An exposed strand edge poses a particular chemical problem: its backbone offers hydrogen bonds that water can also make, so a binder must pair with it while suiting the side chains around it. On this target, the GRASP-type PDZ domain of GRASP65 homolog protein 1 from Saccharomyces cerevisiae, the edge lies beside a loop that mixes acidic and hydrophobic residues.

Target sequence: SGLRIVWVDEMQFQLQSFFDYIVGFNDDPVPVVSNQHGFSYPDYRRITSIFNEHCGRTLKVNIWSAKGGTFRDEYISIISKESDDLDDVSLNHDERRPSSGEAHQFQALGFKVQWTPL

Starting minibinder, 84 residues: NEEEKEEELKGYTLKFLLRKRPLKNGGVFFAFLILILDKNGNIRFRAAVYTRAADSAKATRAIWAEARKVARELVAELVAEAAQ

Predicted structure:
Amino acid sequence: SGLRIVWVDEMQFQLQSFFDYIVGFNDDPVPVVSNQHGFSYPDYRRITSIFNEHCGRTLKVNIWSAKGGTFRDEYISIISKESDDLDDVSLNHDERRPSSGEAHQFQALGFKVQWTPL
Amino acid sequence: NEEEKEEELKGYTLKFLLRKRPLKNGGVFFAFLILILDKNGNIRFRAAVYTRAADSAKATRAIWAEARKVARELVAELVAEAAQ
Repeated sequence: SGLRIVWVDEMQFQLQSFFDYIVGFNDDPVPVVSNQHGFSYPDYRRITSIFNEHCGRTLKVNIWSAKGGTFRDEYISIISKESDDLDDVSLNHDERRPSSGEAHQFQALGFKVQWTPL
Repeated sequence: NEEEKEEELKGYTLKFLLRKRPLKNGGVFFAFLILILDKNGNIRFRAAVYTRAADSAKATRAIWAEARKVARELVAELVAEAAQ
């Protein structure tokens, strides 16, 4: 699975929606969490932390592109830290799971992703 | 809406392209492309800095400062690689 780019701001220089998938950060796979039913989905709090730890420095983002089935690296930095908007997952709820209809936005970076089987 | 600069550092050419776009609810989305080229003109790094900030000269100066910092750090990595 990878984080499919599903929307980019017009100012985004590096990523192409619908074709690019984030498959890792600094050559490590996308962090995931599992719920009690064994479904794995992105650890967006950890991913946000990874971006924020690289404020003022570059983060190597590992990309797989469906255009040609190729890998590349893009180098990304932020100045303003990302928000931890998704920390309100209910504890009584094994219903929190990845959905193809819901996207996560990285506001400081100007793109949205959707967890997608590869 | 666009600003370009070119600088040299330790034998590398640094190209900077800044774009900015107003946001609907106020503020500005800043996107900064950084290219670091070696003496042969080959791109060694392509990097970008993104942020959302106030529409002000202070914010513009801050993102320029940050872009230069990122560029210096990338050049430092290239210098270290060349020394190995």

The binder's strand 4 pairs with target Tyr75, Ser77 and Ile79, its strands 2 and 3 face the target loop from Asp9 to Gln14, and its helix passes target Ile79. Every complex here is a computed model, and every outcome is a prediction rather than a measurement. Residues belong to the binder unless described as the target's.

## Step 1: F29W/T51Y

Problem: What does F29W/T51Y, enlarging side chains on strands 3 and 4, do to the starting design?

Solution: Predicted affinity rises, and both substitutions are kept. Trp29 retains the phenylalanine's contacts with target Asp9, Met11 and Gly110, and its larger ring also reaches target Leu109. Tyr51 still rests on target Ile79 but gives up threonine's hydrogen bonds to target Ser80. Broader hydrophobic contact may outweigh that loss.

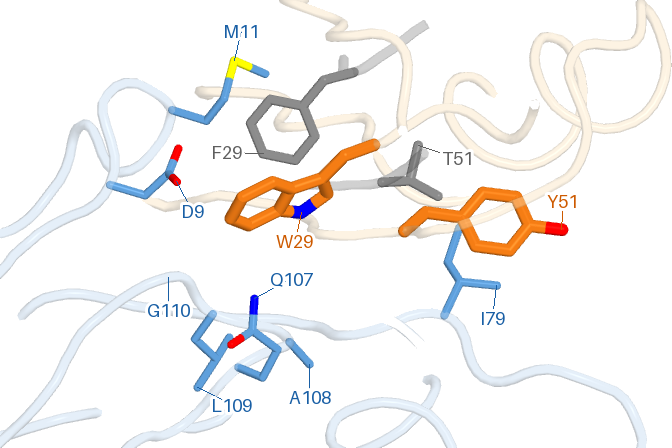
F29W/T51Y near target Met11, Ile79 and Leu109, with old side chains gray, new ones orange and target residues blue. Throughout, dashed lines are the polar contacts of just the one model drawn; only those that persist from model to model count as bonds in the text.

## Step 2: R21Y/E66W

Problem: How does R21Y/E66W, trading charges for aromatic rings on strand 2 and the helix, fare?

Solution: The modelled interaction gets much weaker, and neither is kept. Tyr21 hydrogen-bonds to the backbone of target Glu10 but cannot replace arginine's salt bridges to target Asp9 and Glu10. Trp66 preserves the glutamate's contacts and adds target Gly56, so the lost charge pairing is the likelier cause.

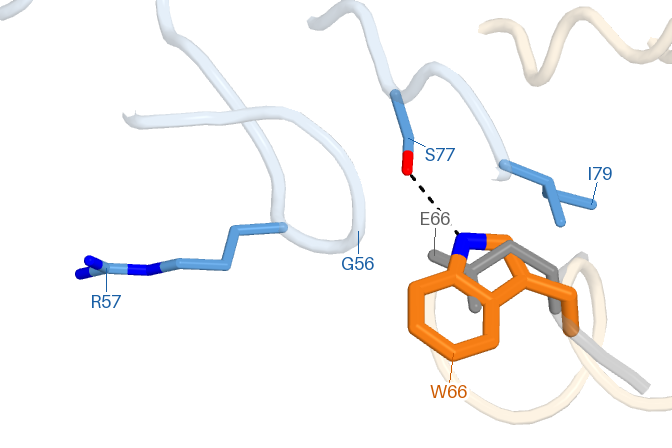
E66W beside target Gly56, Ser77 and Ile79.

## Step 3: R21L/Y51V

Problem: What about aliphatic side chains on strands 2 and 4, with R21L/Y51V?

Solution: The pair is predicted to be strongly deleterious and is dropped. Leu21 and Val51 still touch target Met11 and Ile79, respectively, but the salt bridges to the acidic loop disappear again. Hydrophobic contact seems a poor replacement for them.

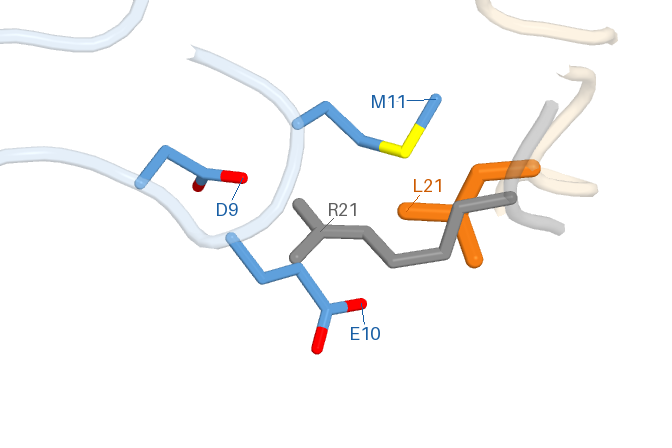
R21L beside target Asp9, Glu10 and Met11.

## Step 4: R46K/Y51L

Problem: How does strand 4 respond to R46K/Y51L?

Solution: Predicted affinity falls sharply, so the step 1 design stands. Lys46 keeps the salt bridge to target Glu74 but loses arginine's packing there, along with hydrogen bonds to the backbones of target Phe13 and Tyr75. Leu51 still meets target Ile79. Arginine's broad, hydrogen-bonding tip may matter beyond its charge.

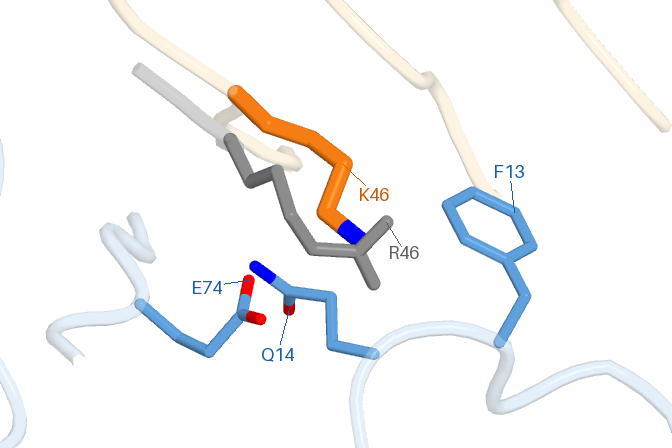
R46K among target Phe13, Gln14 and Glu74.

## Step 5: F45R/E66Q

Problem: What follows from F45R/E66Q, on strand 4 and the helix?

Solution: This variant is expected to be a stronger binder and becomes the best design so far. Arg45 lies against target Tyr75, as phenylalanine does, and adds a hydrogen bond to it. Gln66 keeps contact with target Ser77 and Ile79, while its amide, a donor unlike glutamate, bonds to the backbone of target Gly56. Either substitution could supply the gain.

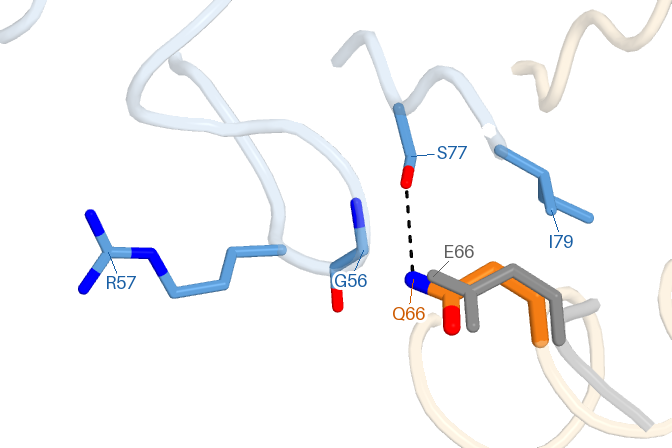
E66Q beside target Gly56, Ser77 and Ile79.

## Step 6: W29K/A47V

Problem: What does W29K/A47V do on strands 3 and 4?

Solution: The modelled interaction gets weaker, and the pair is set aside. Lys29 gains a salt bridge to target Asp9 and hydrogen bonds to the backbones of target Gln107 and Ala108, but forfeits tryptophan's contact with target Met11, Leu109 and Gly110. Val47, like alanine, touches target Tyr75. The new polar bonds apparently do not repay the lost ring.

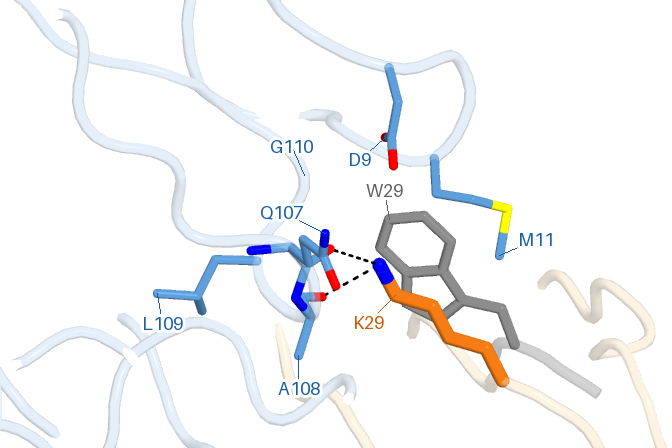
W29K among target Asp9, Met11, Ala108 and Leu109.

## Step 7: K20I/G27R

Problem: Does moving a positive charge from strand 2 to strand 3, through K20I/G27R, matter?

Solution: The change is predicted to be neutral and is not adopted. Position 20 only grazes target Met11 with either side chain, and position 27 finds no lasting partner, consistent with both lying at the margin of the interface.

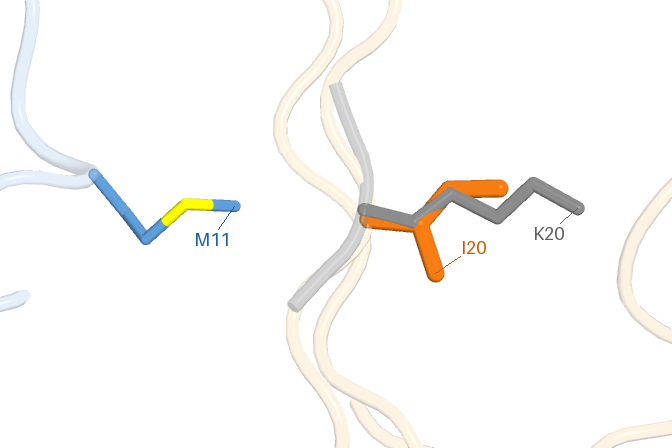
K20I near target Met11.

## Step 8: R45S/A62Y

Problem: What happens when R45S/A62Y shortens a strand 4 side chain and enlarges a helical one?

Solution: Predicted affinity falls steeply, and both are discarded. Ser45 loses arginine's hydrogen bond and packing with target Tyr75, and neighbouring Arg46 loses its backbone pairing there. Tyr62 reaches target Ile79 better than alanine does, but that seemingly cannot offset a loosened strand.

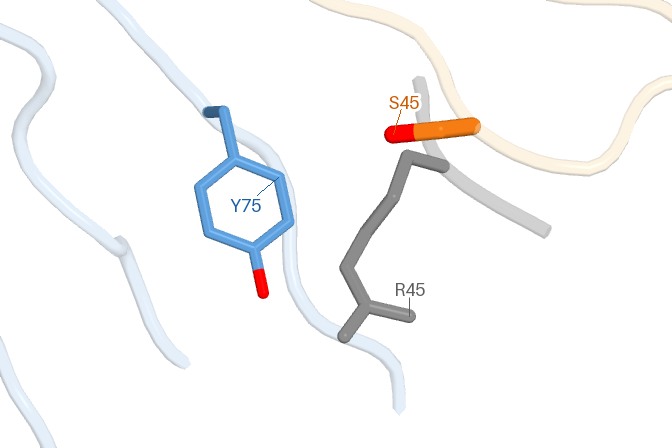
R45S beside target Tyr75.

## Step 9: Y51V/K58E

Problem: How does Y51V/K58E, which includes a charge reversal on the helix, compare?

Solution: It is expected to be a weaker binder, leaving the step 5 design in place. Val51 maintains contact with target Ile79, and position 58 stays clear of the target. Trp29 slips from target Met11 and Leu109, but the substituted residues' own contacts do not explain the result.

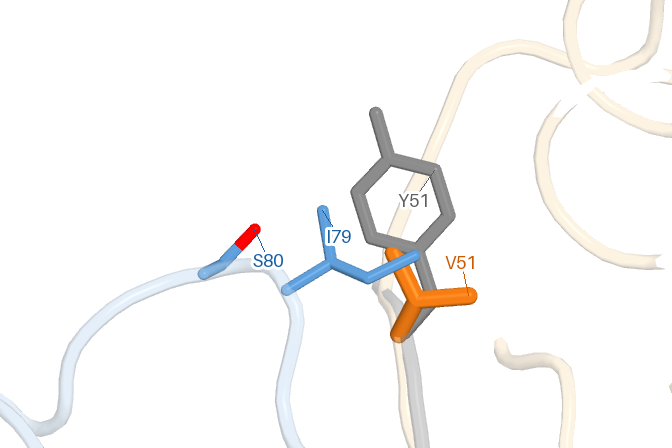
Y51V beside target Ile79 and Ser80.

## Step 10: Y50F/Y51A

Problem: What comes of trimming the adjacent strand 4 tyrosines with Y50F/Y51A?

Solution: Predicted affinity is about unchanged, and the tyrosines stay. Without the hydroxyl, Phe50 loses hydrogen bonds to target Gln12 and Gln14, yet keeps its backbone pairing and its contact with target Ile76 and Leu109. Even Ala51 touches target Ile79. Neither the hydroxyl at 50 nor the ring at 51 appears essential.

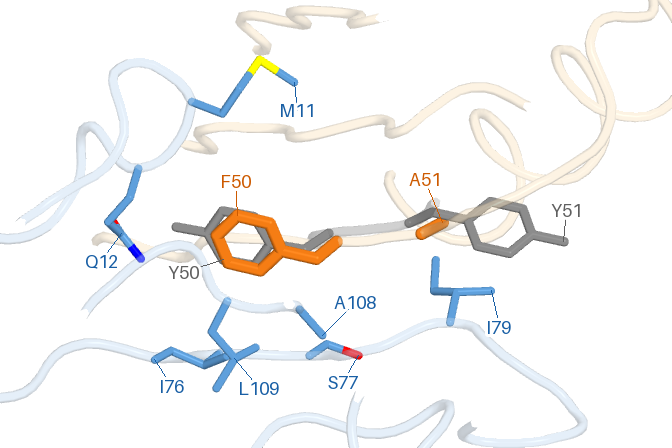
Y50F/Y51A among target Gln12, Ile76, Ile79 and Leu109.

## Step 11: G27R/F32L

Problem: What is the effect of G27R/F32L, both on strand 3?

Solution: The pair is predicted to be beneficial and is carried forward. Neither position holds a persistent target contact before or after, so contacts offer no explanation. An effect on the binder's own fold, or longer-range attraction to the acidic target, is possible.

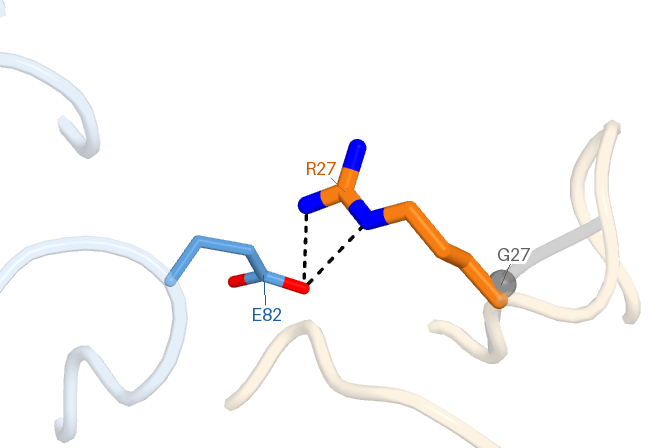
G27R shown with target Glu82.

## Step 12: F30L/L33G

Problem: How do the smaller strand 3 residues of F30L/L33G fare?

Solution: The modelled interaction gets stronger, giving a new best design so far. Leu30 only brushes target Met11, and Gly33 gives up most of leucine's contact with target Phe13. However, Leu17 and Ala31 now meet that ring, and Arg19 hydrogen-bonds to the backbone of target Glu10. Removing bulk may let the target loop settle against the sheet.

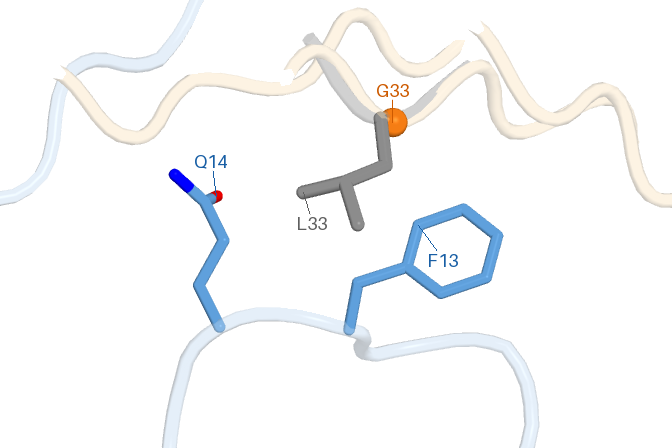
L33G beside target Phe13 and Gln14.

## Step 13: R21Y/R52N

Problem: What if R21Y/R52N replaces arginines on strands 2 and 4?

Solution: Predicted affinity falls, so the arginines remain. Tyr21 again exchanges the salt bridges to target Asp9 and Glu10 for packing and a hydrogen bond to the backbone. Asn52 retains the main-chain bond to target Ser80 but no longer reaches target Gln107. Both losses may contribute.

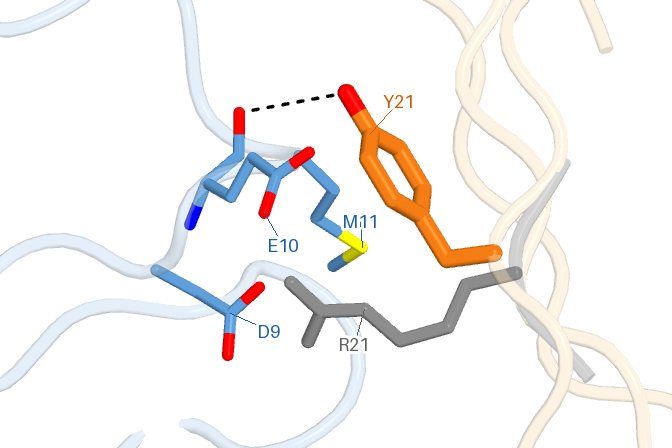
R21Y beside target Asp9, Glu10 and Met11.

## Step 14: K20Y/A47Q

Problem: Where does K20Y/A47Q, on strands 2 and 4, leave the design?

Solution: The result is expected to be a much weaker binder and is not kept. Tyr20, like lysine, hardly reaches target Met11. Gln47 adds hydrogen bonds to target Thr58 and Ser77, but Arg45 loses its hold on target Tyr75 and Arg46 its packing against target Glu74. A side chain much longer than alanine may crowd this stretch.

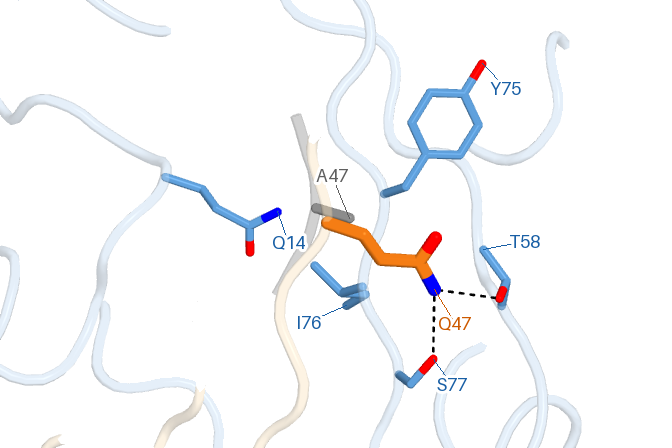
A47Q among target Thr58, Tyr75 and Ser77.

## Step 15: A31K/A48D

Problem: What happens when A31K/A48D puts charges in place of alanines on strands 3 and 4?

Solution: The modelled interaction gets far weaker, and the alanines stay. Lys31 still touches target Met11 and Phe13, adding a bond to the former's backbone, and Asp48 keeps its strand pairing and contact with target Gln14. Yet Leu17 and Arg19 part from target Phe13. Burying charges here probably costs solvation and disturbs the loop's fit.

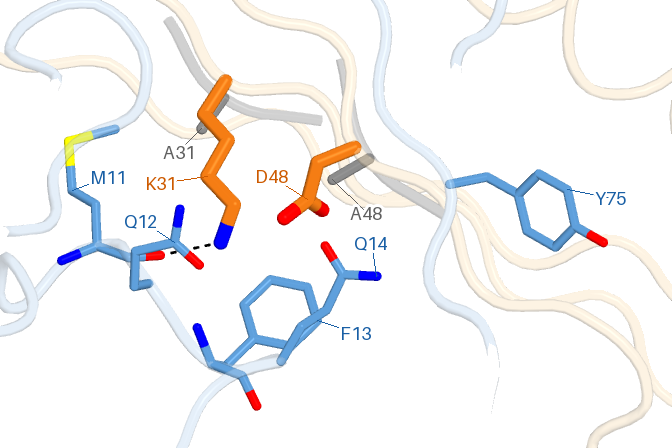
A31K/A48D among target Met11, Phe13, Gln14 and Tyr75.

## Step 16: A62F/Q66Y

Problem: How does a more aromatic helix, with A62F/Q66Y, perform?

Solution: The pair is predicted to be slightly deleterious and is left out. Phe62 gains packing against target Ile79, and Tyr66 keeps glutamine's contacts while adding a bond to the backbone of target Arg57. Meanwhile Ile63 loses target Ile79 and Val49 loses target Ser77, so the rings may simply displace existing contacts.

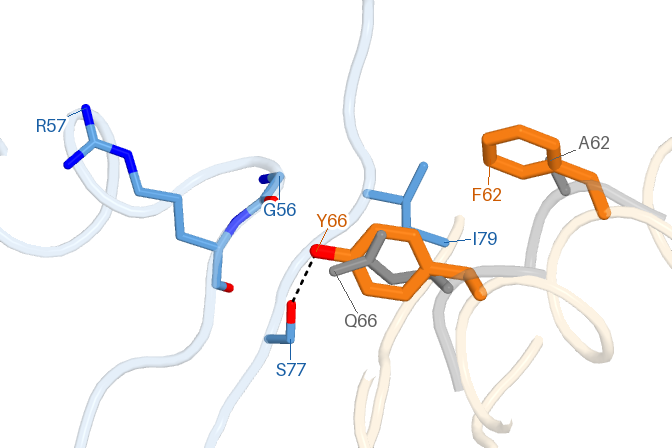
A62F/Q66Y beside target Gly56, Arg57, Ser77 and Ile79.

## Step 17: Y50Q/V70L

Problem: What does Y50Q/V70L bring to strand 4 and the helix?

Solution: Predicted affinity falls a long way, and neither is retained. Gln50 preserves the backbone pairing, a hydrogen bond to target Gln12 and contact with target Ile76, but loses target Ile78 and Leu109. Leu70 gains contact with target Thr58. Since phenylalanine is tolerated in step 10, the missing ring is the likely cause.

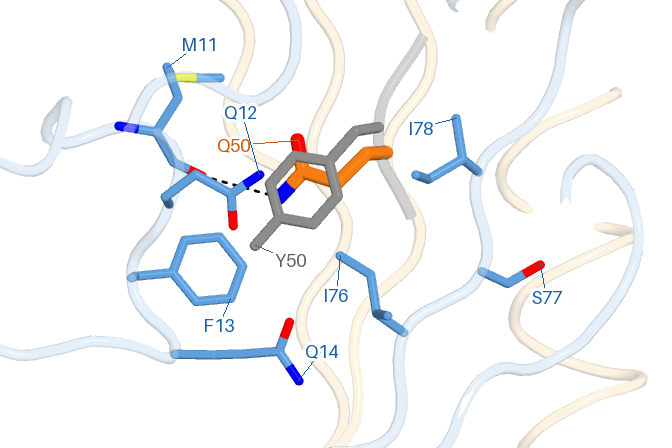
Y50Q among target Gln12, Ile76 and Ile78.

## Step 18: L32I/A62R

Problem: What results from L32I/A62R, on strand 3 and the helix?

Solution: The modelled interaction stays about as strong, and the pair is not adopted. Position 32 only skims target Phe13 either way. Arg62 reaches target Ile79 better than alanine does, while Arg52 loses its packing against target Gln107, perhaps an even trade.

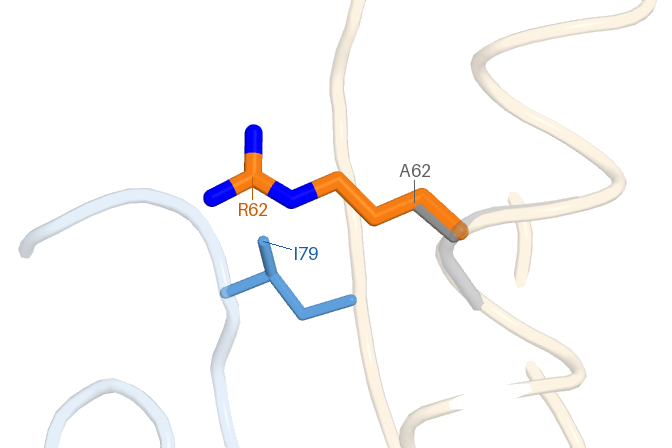
A62R beside target Ile79.

## What the predictions favor

The best design overall comes from step 12. It carries G27R/F29W/F30L/F32L/L33G/F45R/T51Y/E66Q and is expected to be a far stronger binder than the start, with a confidently modelled interface.

Final sequence: NEEEKEEELKGYTLKFLLRKRPLKNGRVWLALGILILDKNGNIRRRAAVYYRAADSAKATRAIWAQARKVARELVAELVAEAAQ

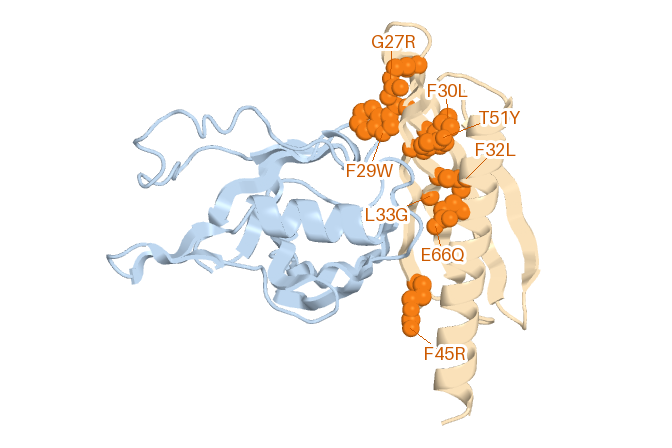
The final complex, with the target pale blue, the binder pale orange and side chains that differ from the start as orange spheres.

Because the substitutions come in pairs, preferences at single positions are inferences. The predictions favor a strand paired with target Tyr75, Ser77 and Ile79, carrying arginines at 45 and 46 for target Tyr75 and Glu74, small residues at 47 and 48, an aromatic ring at 50 against target Ile76 and Leu109, and probably arginine at 52 for target Gln107. Facing the target loop, they favor Arg21 for its acids, Trp29 over target Met11, and small residues at 31 and 33 that leave room for target Phe13. On the helix, Gln66 suits target Gly56 and Ser77, while extra bulk at 62 shows no benefit.

The predictions disfavor removing the charge at 21, shortening the arginines at 45 and 46, replacing the rings at 29 or 50 with polar chains, and putting charges at 31 and 48. New hydrogen bonds seem to count for little when they come at the expense of existing packing or salt bridges.